Scientist: The target is a signal peptide protein from Rhodopirellula maiorica, possibly just one domain of it: MLFSLTCVACVFAYTAQSNELTDASKVPRYTTSAIGKELLQTLDIAFSLRLAEYKEGRAGVEHAIRLNTKLYQEQIGAADGKSRRLVAENYLKRAKEIETIAKINLDNGTGTSQELFEAKAGRLSATLELAKF

The starting antibody Fv has this heavy chain (HC) and light chain (LC): VH: QVQLVQSGAEVKKPGSSVKVSCKAFGGTSSINAYSWVRQAPGQGLEWMGRINPSDGKPNYAQKFQGRVTLIADKSTNTAYMELSSLRSEDTAVYYCAGLIYSGNRPYIMIWGQGTMVTVSS VL: DIQMTQSPSSLSASVGDRVTITCRASQGIYKRLAWYQQKPEKAPKSLIYAGDDLESGVPSRFSGSGSGTDFTLTISSLQPEDFATYYCQQYKNAPFTFGGGTKVEIK

Modelled complex:
Amino acid sequence: MLFSLTCVACVFAYTAQSNELTDASKVPRYTTSAIGKELLQTLDIAFSLRLAEYKEGRAGVEHAIRLNTKLYQEQIGAADGKSRRLVAENYLKRAKEIETIAKINLDNGTGTSQELFEAKAGRLSATLELAKF
Amino acid sequence: QVQLVQSGAEVKKPGSSVKVSCKAFGGTSSINAYSWVRQAPGQGLEWMGRINPSDGKPNYAQKFQGRVTLIADKSTNTAYMELSSLRSEDTAVYYCAGLIYSGNRPYIMIWGQGTMVTVSS
Amino acid sequence: DIQMTQSPSSLSASVGDRVTITCRASQGIYKRLAWYQQKPEKAPKSLIYAGDDLESGVPSRFSGSGSGTDFTLTISSLQPEDFATYYCQQYKNAPFTFGGGTKVEIK
């Protein structure tokens, strides 16, 4: 399976699905350069691909946590004032999903308590970020 | 390279208990979980439970909840399965299986040789 | 509980045949599925994990596919040592249930 072909199909399917299900008031607005917008899109795709691998049991938790945090850091830095709470909410949502997968892995013996605590710390950190807004 | 060796066959009366051991040999520090699976004569595989030796926390199939106890003794590299209130339908081969976890990569499931438990009057 | 429906329950085949065994989960399990081979009076042997990843030392004629609810084990050219019973097992949520098994017999 070629990830480059999967990435194109994933981006297309993600975009089509987002347009059908996305409330316009739930899409963050960003003020940044053209390079800044490309960075946000690239990080979003990179995270989505890593999360899919993690859900499939093919990857460890570390890269999913790191990409979630990097995506948030760039998004929150570029977000309009009213969009910042939404960006933080999405960050927490992603952190909760990572923790859910870490728990699945611990429960079936394919993950460790260390990985679950790392995911839990990520969720708690995202909770504190959201509380700022 | 890692081997799981189980205790020998047992003949038990209804209402009694059985305790099957599963000892790991060769590179045993990497077993992340022990699973217990049984197989009645001529039947398929049935998952009973799993235990994590690092925290001693078990997870049991509801069918066996209250009758099965799993123990992992990290100091002796041995897992135990105890099944109480035995009935004739508990006659089966009992397997232990170990999950070897090495970080981000495929874990290997290794199986013990099985322990026949016969429950008869 | 996640129910695993395995089919067929048995099949007859000749050496060299392509054999396909299916396993269906009652709910989505991502790719948290393993395949096992068991010969009479022997412990099961792990073949495939994560739906399609071969265990070390398993011949390349074995392959797995699928995601979500529908999974397939394929033997591309059946060999004499492949006559056995095959089981799938989901490991997403406890209880980590097995399929009912598929006995592959000599025609």

Where do they meet?

Colleague: Mainly at two helix ends and their adjoining loops, target Tyr54 to Gly60 and Ile101 to Glu115. Nothing here is measured: structures and effects alike are computer predictions. Numbering is sequential along each chain, and residues without HC or LC are the target's. Each round edits the template, the best design so far.

Scientist: In CDR-L2, LC Ala50 hydrogen-bonds to Arg58 through its backbone, and LC Asp53 salt-bridges it. How do LC Ala50 to Glu and LC Asp53 to Met change affinity?

Colleague: They probably lower it sharply. No reliable pose emerges, so the cause is unclear.

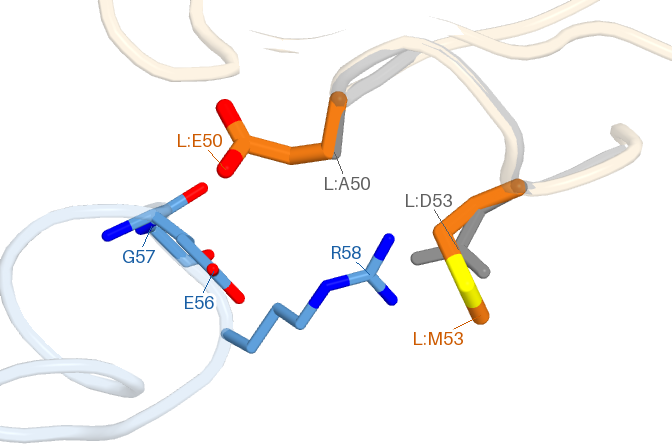
LC Ala50 to Glu and LC Asp53 to Met, overlaid on the earlier pose near Glu56 and Arg58, with old side chains gray, new ones orange and target residues blue. The close-ups each come from a single predicted structure, whose polar contacts are dashed; the text follows the consensus of the predictions, so the two can differ.

Scientist: HC Asn52, in CDR-H2, grazes Leu106. Could HC Asn52 to Ile, with LC Asp53 to Gln at that salt bridge, weaken the interaction?

Colleague: Unlikely; they should strengthen it, and this becomes the template. HC Ile52 brushes Leu106 and Gly109, while LC Gln53 rests against Arg58. The salt bridge seems dispensable, though neither edit can claim the gain alone.

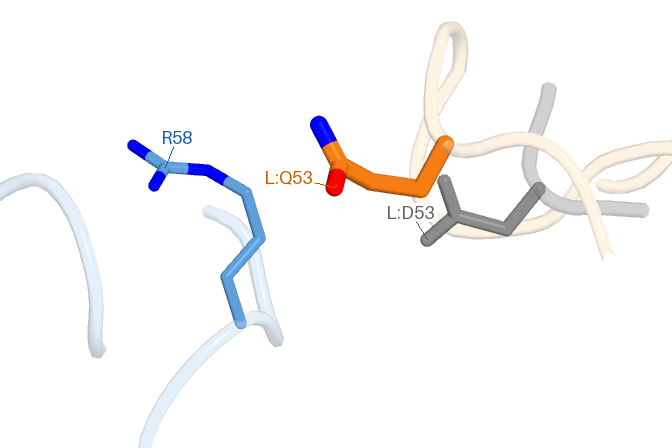
LC Asp53 to Gln beside Arg58.

Scientist: LC Arg32, in CDR-L1, hydrogen-bonds to Asn105 and the backbone of Tyr54 and Lys55. What is the net effect of LC Arg32 to Lys, with LC Gln53 to Arg beside Arg58?

Colleague: A large predicted loss, without a dependable pose. Lysine may lack arginine's reach across several acceptors, and LC Arg53 may repel Arg58.

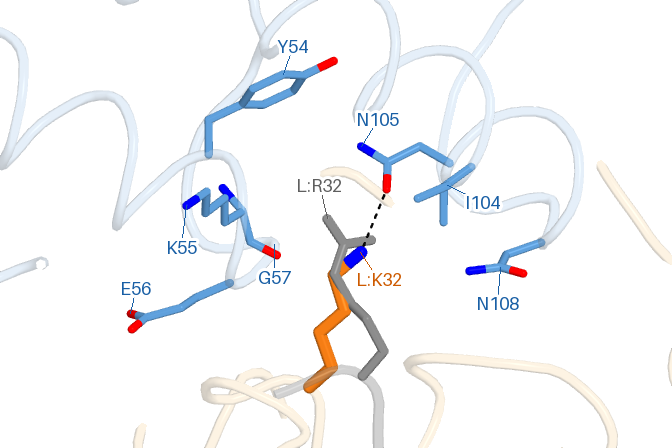
LC Arg32 to Lys near Tyr54, Lys55 and Asn105.

Scientist: HC Arg105, in CDR-H3, has no stable contact. LC Tyr91, in CDR-L3, lies against Asn108 and bonds to it through its backbone. Is binding better with HC Arg105 to Tyr and LC Tyr91 to Phe?

Colleague: No, it is predicted to be about the same, so the template stays. HC Tyr105 covers Gly57 to Gly60 and bonds to Thr110's backbone. LC Phe91 keeps both Asn108 contacts, suggesting the hydroxyl matters little.

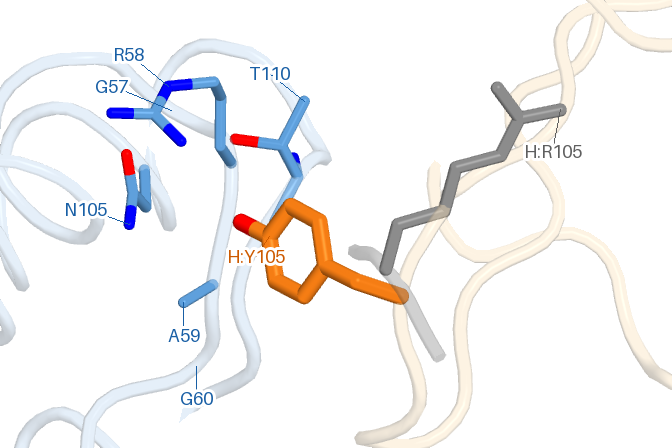
HC Arg105 to Tyr beside Gly57 to Gly60 and Thr110.

Scientist: LC Lys31 leans on Glu56. In the model, does LC Lys31 to Ser, again with HC Arg105 to Tyr, tighten or loosen the complex?

Colleague: Neither. LC Ser31 hydrogen-bonds to Glu56, and HC Tyr105 meets Ala59, Gly60 and Thr110. The new bonds may merely replace bonds to water.

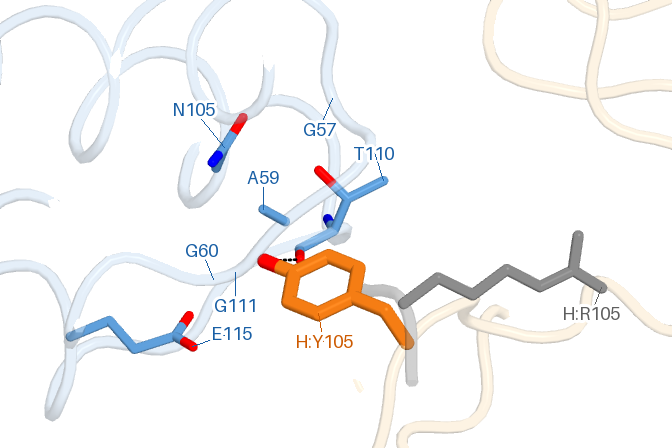
HC Arg105 to Tyr near Ala59, Gly60 and Thr110.

Scientist: LC Tyr30 lies against Lys55. How does LC Tyr30 to Asp, with LC Arg32 to Gly at the hydrogen-bond network, change affinity?

Colleague: It probably drops steeply, and the pose is uncertain. Glycine has no side chain to bridge the two helices, a plausible cause.

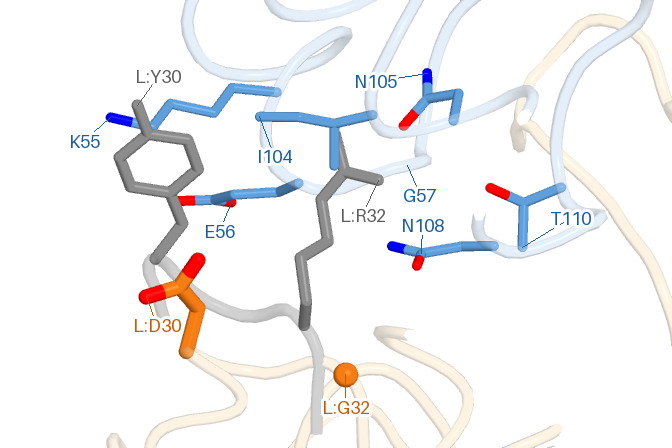
LC Arg32 to Gly and LC Tyr30 to Asp near Lys55, Glu56 and Asn105.

Scientist: HC Ile52 skims Leu106 and Gly109, and HC Tyr107, in CDR-H3, touches Thr110. Could HC Ile52 to Tyr and HC Tyr107 to Asn weaken the interaction?

Colleague: Yes, they likely weaken it greatly. Yet HC Tyr52 bonds to the backbone of Leu106 and Gly109, and HC Asn107 to that of Gly109. These contacts don't explain the loss.

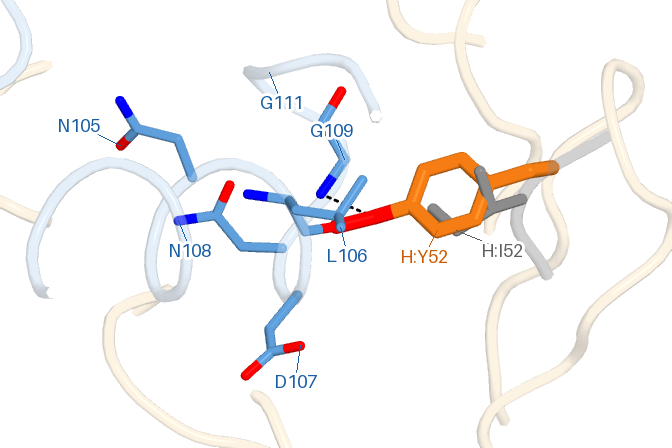
HC Ile52 to Tyr beside Leu106 and Gly109.

Scientist: HC Arg50, in CDR-H2, holds Asp107 by a salt bridge and a bond to its backbone. What is the net effect of HC Arg50 to Gly, with LC Arg32 to Ile opposite Asn105?

Colleague: A large computed loss, with no trustworthy pose. Neither replacement has a side chain that can hydrogen-bond, so two anchors probably vanish together.

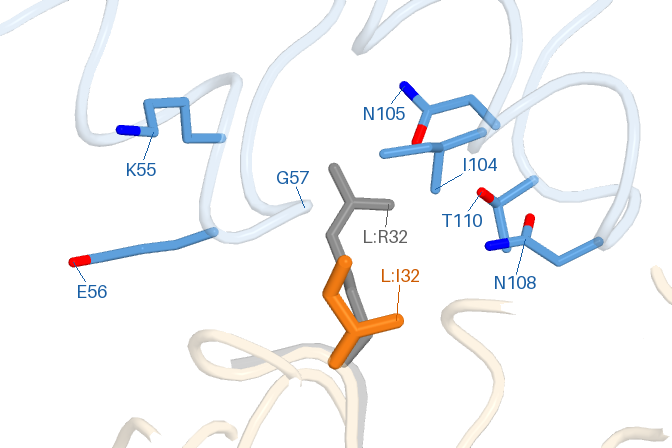
LC Arg32 to Ile, overlaid on the earlier pose near Lys55 and Asn105.

Scientist: HC Ala33, in CDR-H1, just reaches Gly109, and HC Ser54 just reaches Ser113. Is binding better with HC Ala33 to Phe and HC Ser54 to Asp?

Colleague: No, it is predicted to be far worse. HC Phe33 presses on Asn108 and Gly109, while HC Asp54 finds no lasting partner. The ring may crowd the loop, but that is a guess.

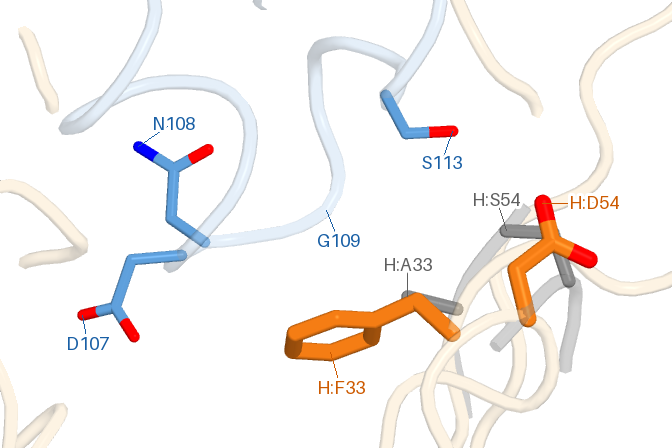
HC Ala33 to Phe and HC Ser54 to Asp near Asn108, Gly109 and Ser113.

Scientist: HC Pro106 grazes Gly57. Do HC Pro106 to Val and HC Arg50 to Lys, at Asp107, tighten or loosen the modelled complex?

Colleague: They loosen it. HC Lys50 keeps the backbone bond but loses the salt bridge, HC Val106 has no stable contact, and LC Arg32 releases Tyr54. Positive charge alone seems insufficient at Asp107.

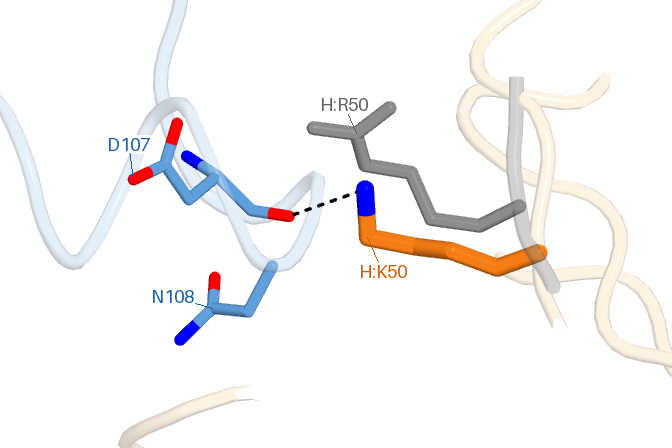
HC Arg50 to Lys beside Asp107 and Asn108.

Scientist: LC Phe96, in CDR-L3, sits against Asp107 and Asn108. How does LC Phe96 to Val, with HC Ser54 to Pro near Ser113, change affinity?

Colleague: It probably falls sharply, and no convincing pose remains. Valine may leave a gap, or proline may distort CDR-H2.

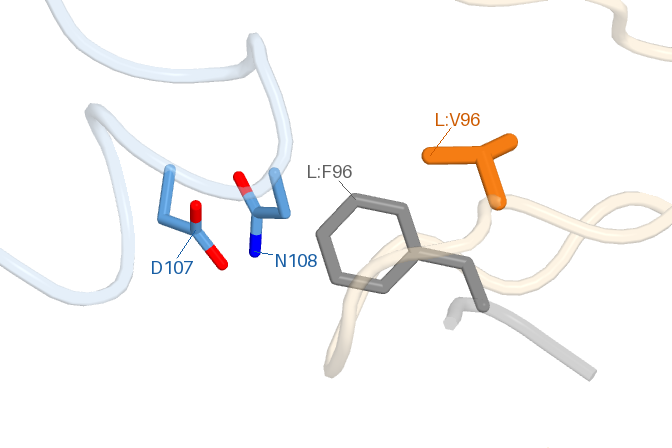
LC Phe96 to Val beside Asp107 and Asn108.

Scientist: Could HC Arg50 to Asn, at Asp107, and HC Tyr107 to Leu, at Thr110, weaken the interaction?

Colleague: Yes, likely by a lot, and the pose is unresolved. Short, neutral asparagine cannot form the salt bridge; leucine's share is unknown.

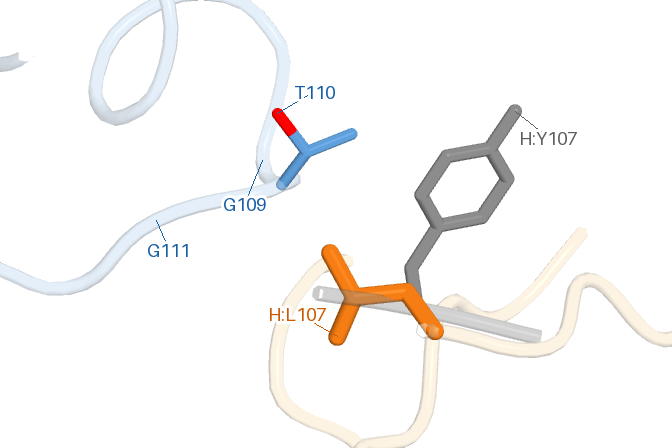
HC Tyr107 to Leu, overlaid on the earlier pose near Gly109, Thr110 and Gly111.

Scientist: LC Gln53 touches Arg58, and LC Tyr91 touches Asn108. What is the net effect of LC Gln53 to Glu and LC Tyr91 to Ser?

Colleague: A predicted loss, although LC Glu53 restores a salt bridge to Arg58 and LC Ser91 keeps both Asn108 contacts. Perhaps the missing ring helped support the interface.

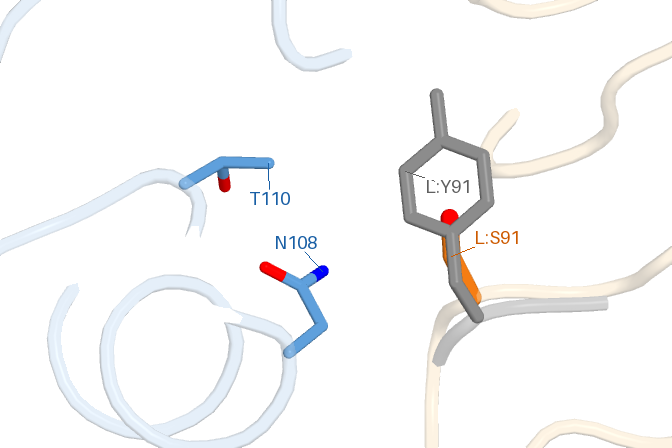
LC Tyr91 to Ser near Asn108 and Thr110.

Scientist: LC Ala50 now only brushes Glu56 and Arg58. Is binding better with LC Ala50 to Arg, plus LC Tyr91 to Trp at Asn108?

Colleague: No, it is expected to be worse. LC Arg50 reaches Glu56 and Gly57, and LC Trp91 still holds Asn108, but LC Gln53 loses Arg58. Either larger side chain may crowd the site.

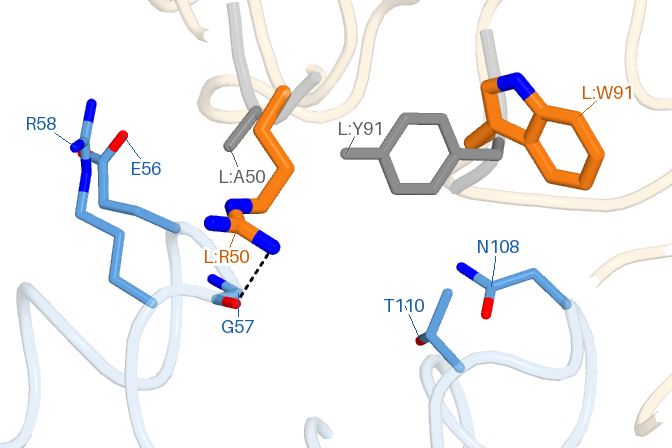
LC Tyr91 to Trp and LC Ala50 to Arg near Glu56, Gly57, Arg58 and Asn108.

Scientist: Do HC Ile52 to Leu, at the light contact with Leu106 and Gly109, and LC Tyr30 to Gln, at Lys55, tighten or loosen the modelled complex?

Colleague: Neither. HC Leu52 settles against Leu106, while LC Gln30 loses touch with the target. Both positions may be tolerant, or the effects may cancel.

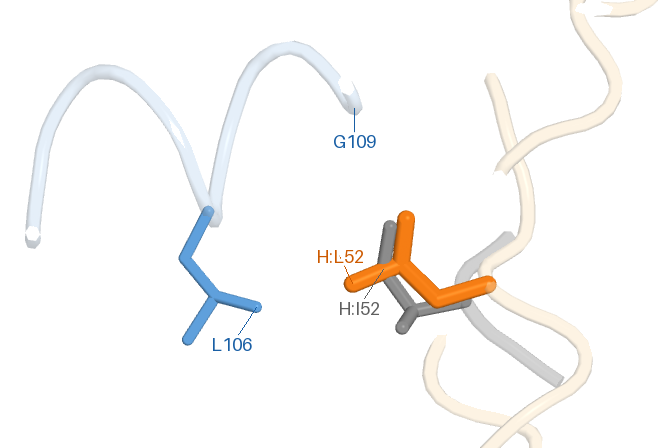
HC Ile52 to Leu beside Leu106 and Gly109.

Scientist: Framework residue LC Tyr49 has no stable contact. How does LC Tyr49 to Gln, with LC Phe96 to Leu at Asp107 and Asn108, change affinity?

Colleague: It probably lowers it. LC Gln49 stays out of contact, LC Leu96 touches only Asn108, and HC Arg50 loses its salt bridge. The phenylalanine ring may help keep that pair aligned.

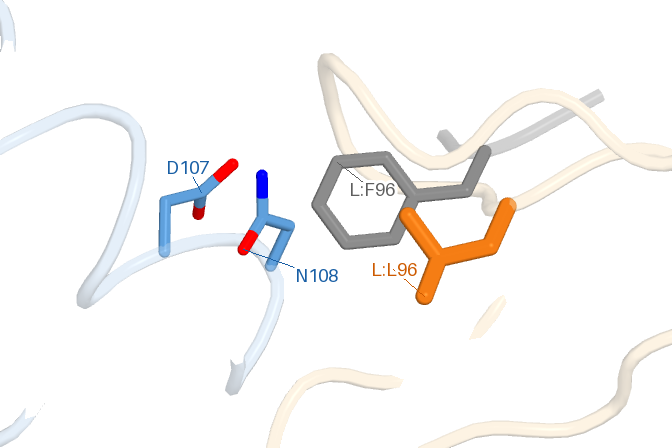
LC Phe96 to Leu beside Asp107 and Asn108.

Scientist: HC Asn104 makes no lasting contact, and HC Tyr107 lies against Thr110. Could HC Asn104 to Thr and HC Tyr107 to Val weaken the interaction?

Colleague: Unlikely; they should strengthen it, giving a new template. HC Thr104 stays off the target, HC Val107 keeps Thr110, and HC Tyr101 now lies along Thr110, Gly111 and Thr112. The two beta-branched residues may help shape CDR-H3, though their effects can't be separated.

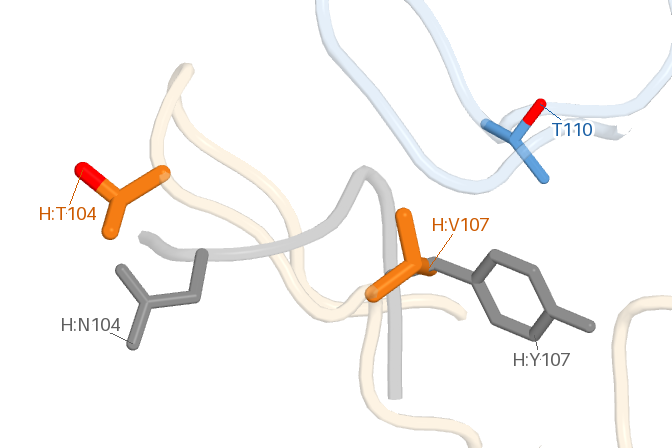
HC Tyr107 to Val and HC Asn104 to Thr near Thr110.

Scientist: Which design is best overall?

Colleague: That one, carrying HC Asn52 to Ile, HC Asn104 to Thr, HC Tyr107 to Val and LC Asp53 to Gln. It is predicted to bind far better than the start, with moderate confidence in the interface.

Its sequence is: VH: QVQLVQSGAEVKKPGSSVKVSCKAFGGTSSINAYSWVRQAPGQGLEWMGRIIPSDGKPNYAQKFQGRVTLIADKSTNTAYMELSSLRSEDTAVYYCAGLIYSGTRPVIMIWGQGTMVTVSS VL: DIQMTQSPSSLSASVGDRVTITCRASQGIYKRLAWYQQKPEKAPKSLIYAGDQLESGVPSRFSGSGSGTDFTLTISSLQPEDFATYYCQQYKNAPFTFGGGTKVEIK

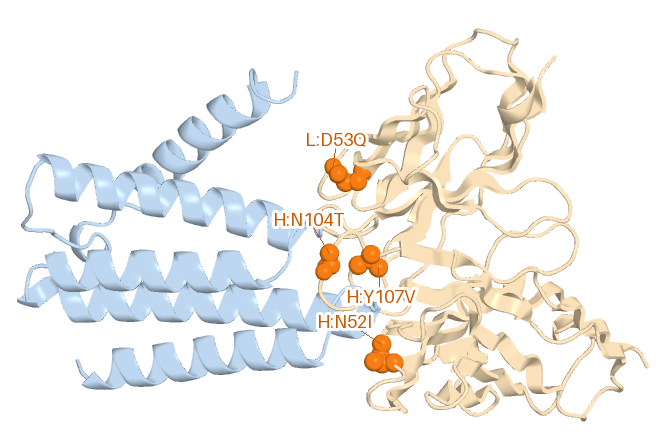
The whole final complex, with the target pale blue, the binder pale orange and side chains that differ from the start as orange spheres.

Scientist: What does this target want from a binder?

Colleague: Since edits come in pairs, single-position lessons are inferences. The predictions favor arginine at LC 32, bonding to Tyr54, Lys55 and Asn105, and at HC 50, gripping Asp107. Around Asp107 and Asn108 they favor phenylalanine at LC 96 and tyrosine or phenylalanine at LC 91. The Gly109 to Thr112 loop takes backbone bonds from HC Asn32 and packing from HC Leu99, HC Val107 and HC Tyr101, which also bonds to Glu115. Isoleucine or leucine suits HC 52, and neutral glutamine serves at LC 53.

They argue against replacing either arginine, even with lysine, shrinking the rings at LC 91 and LC 96, or putting large side chains at HC 33 and LC 50. Extra hydrogen bonds or salt bridges alone are no sign of a better design.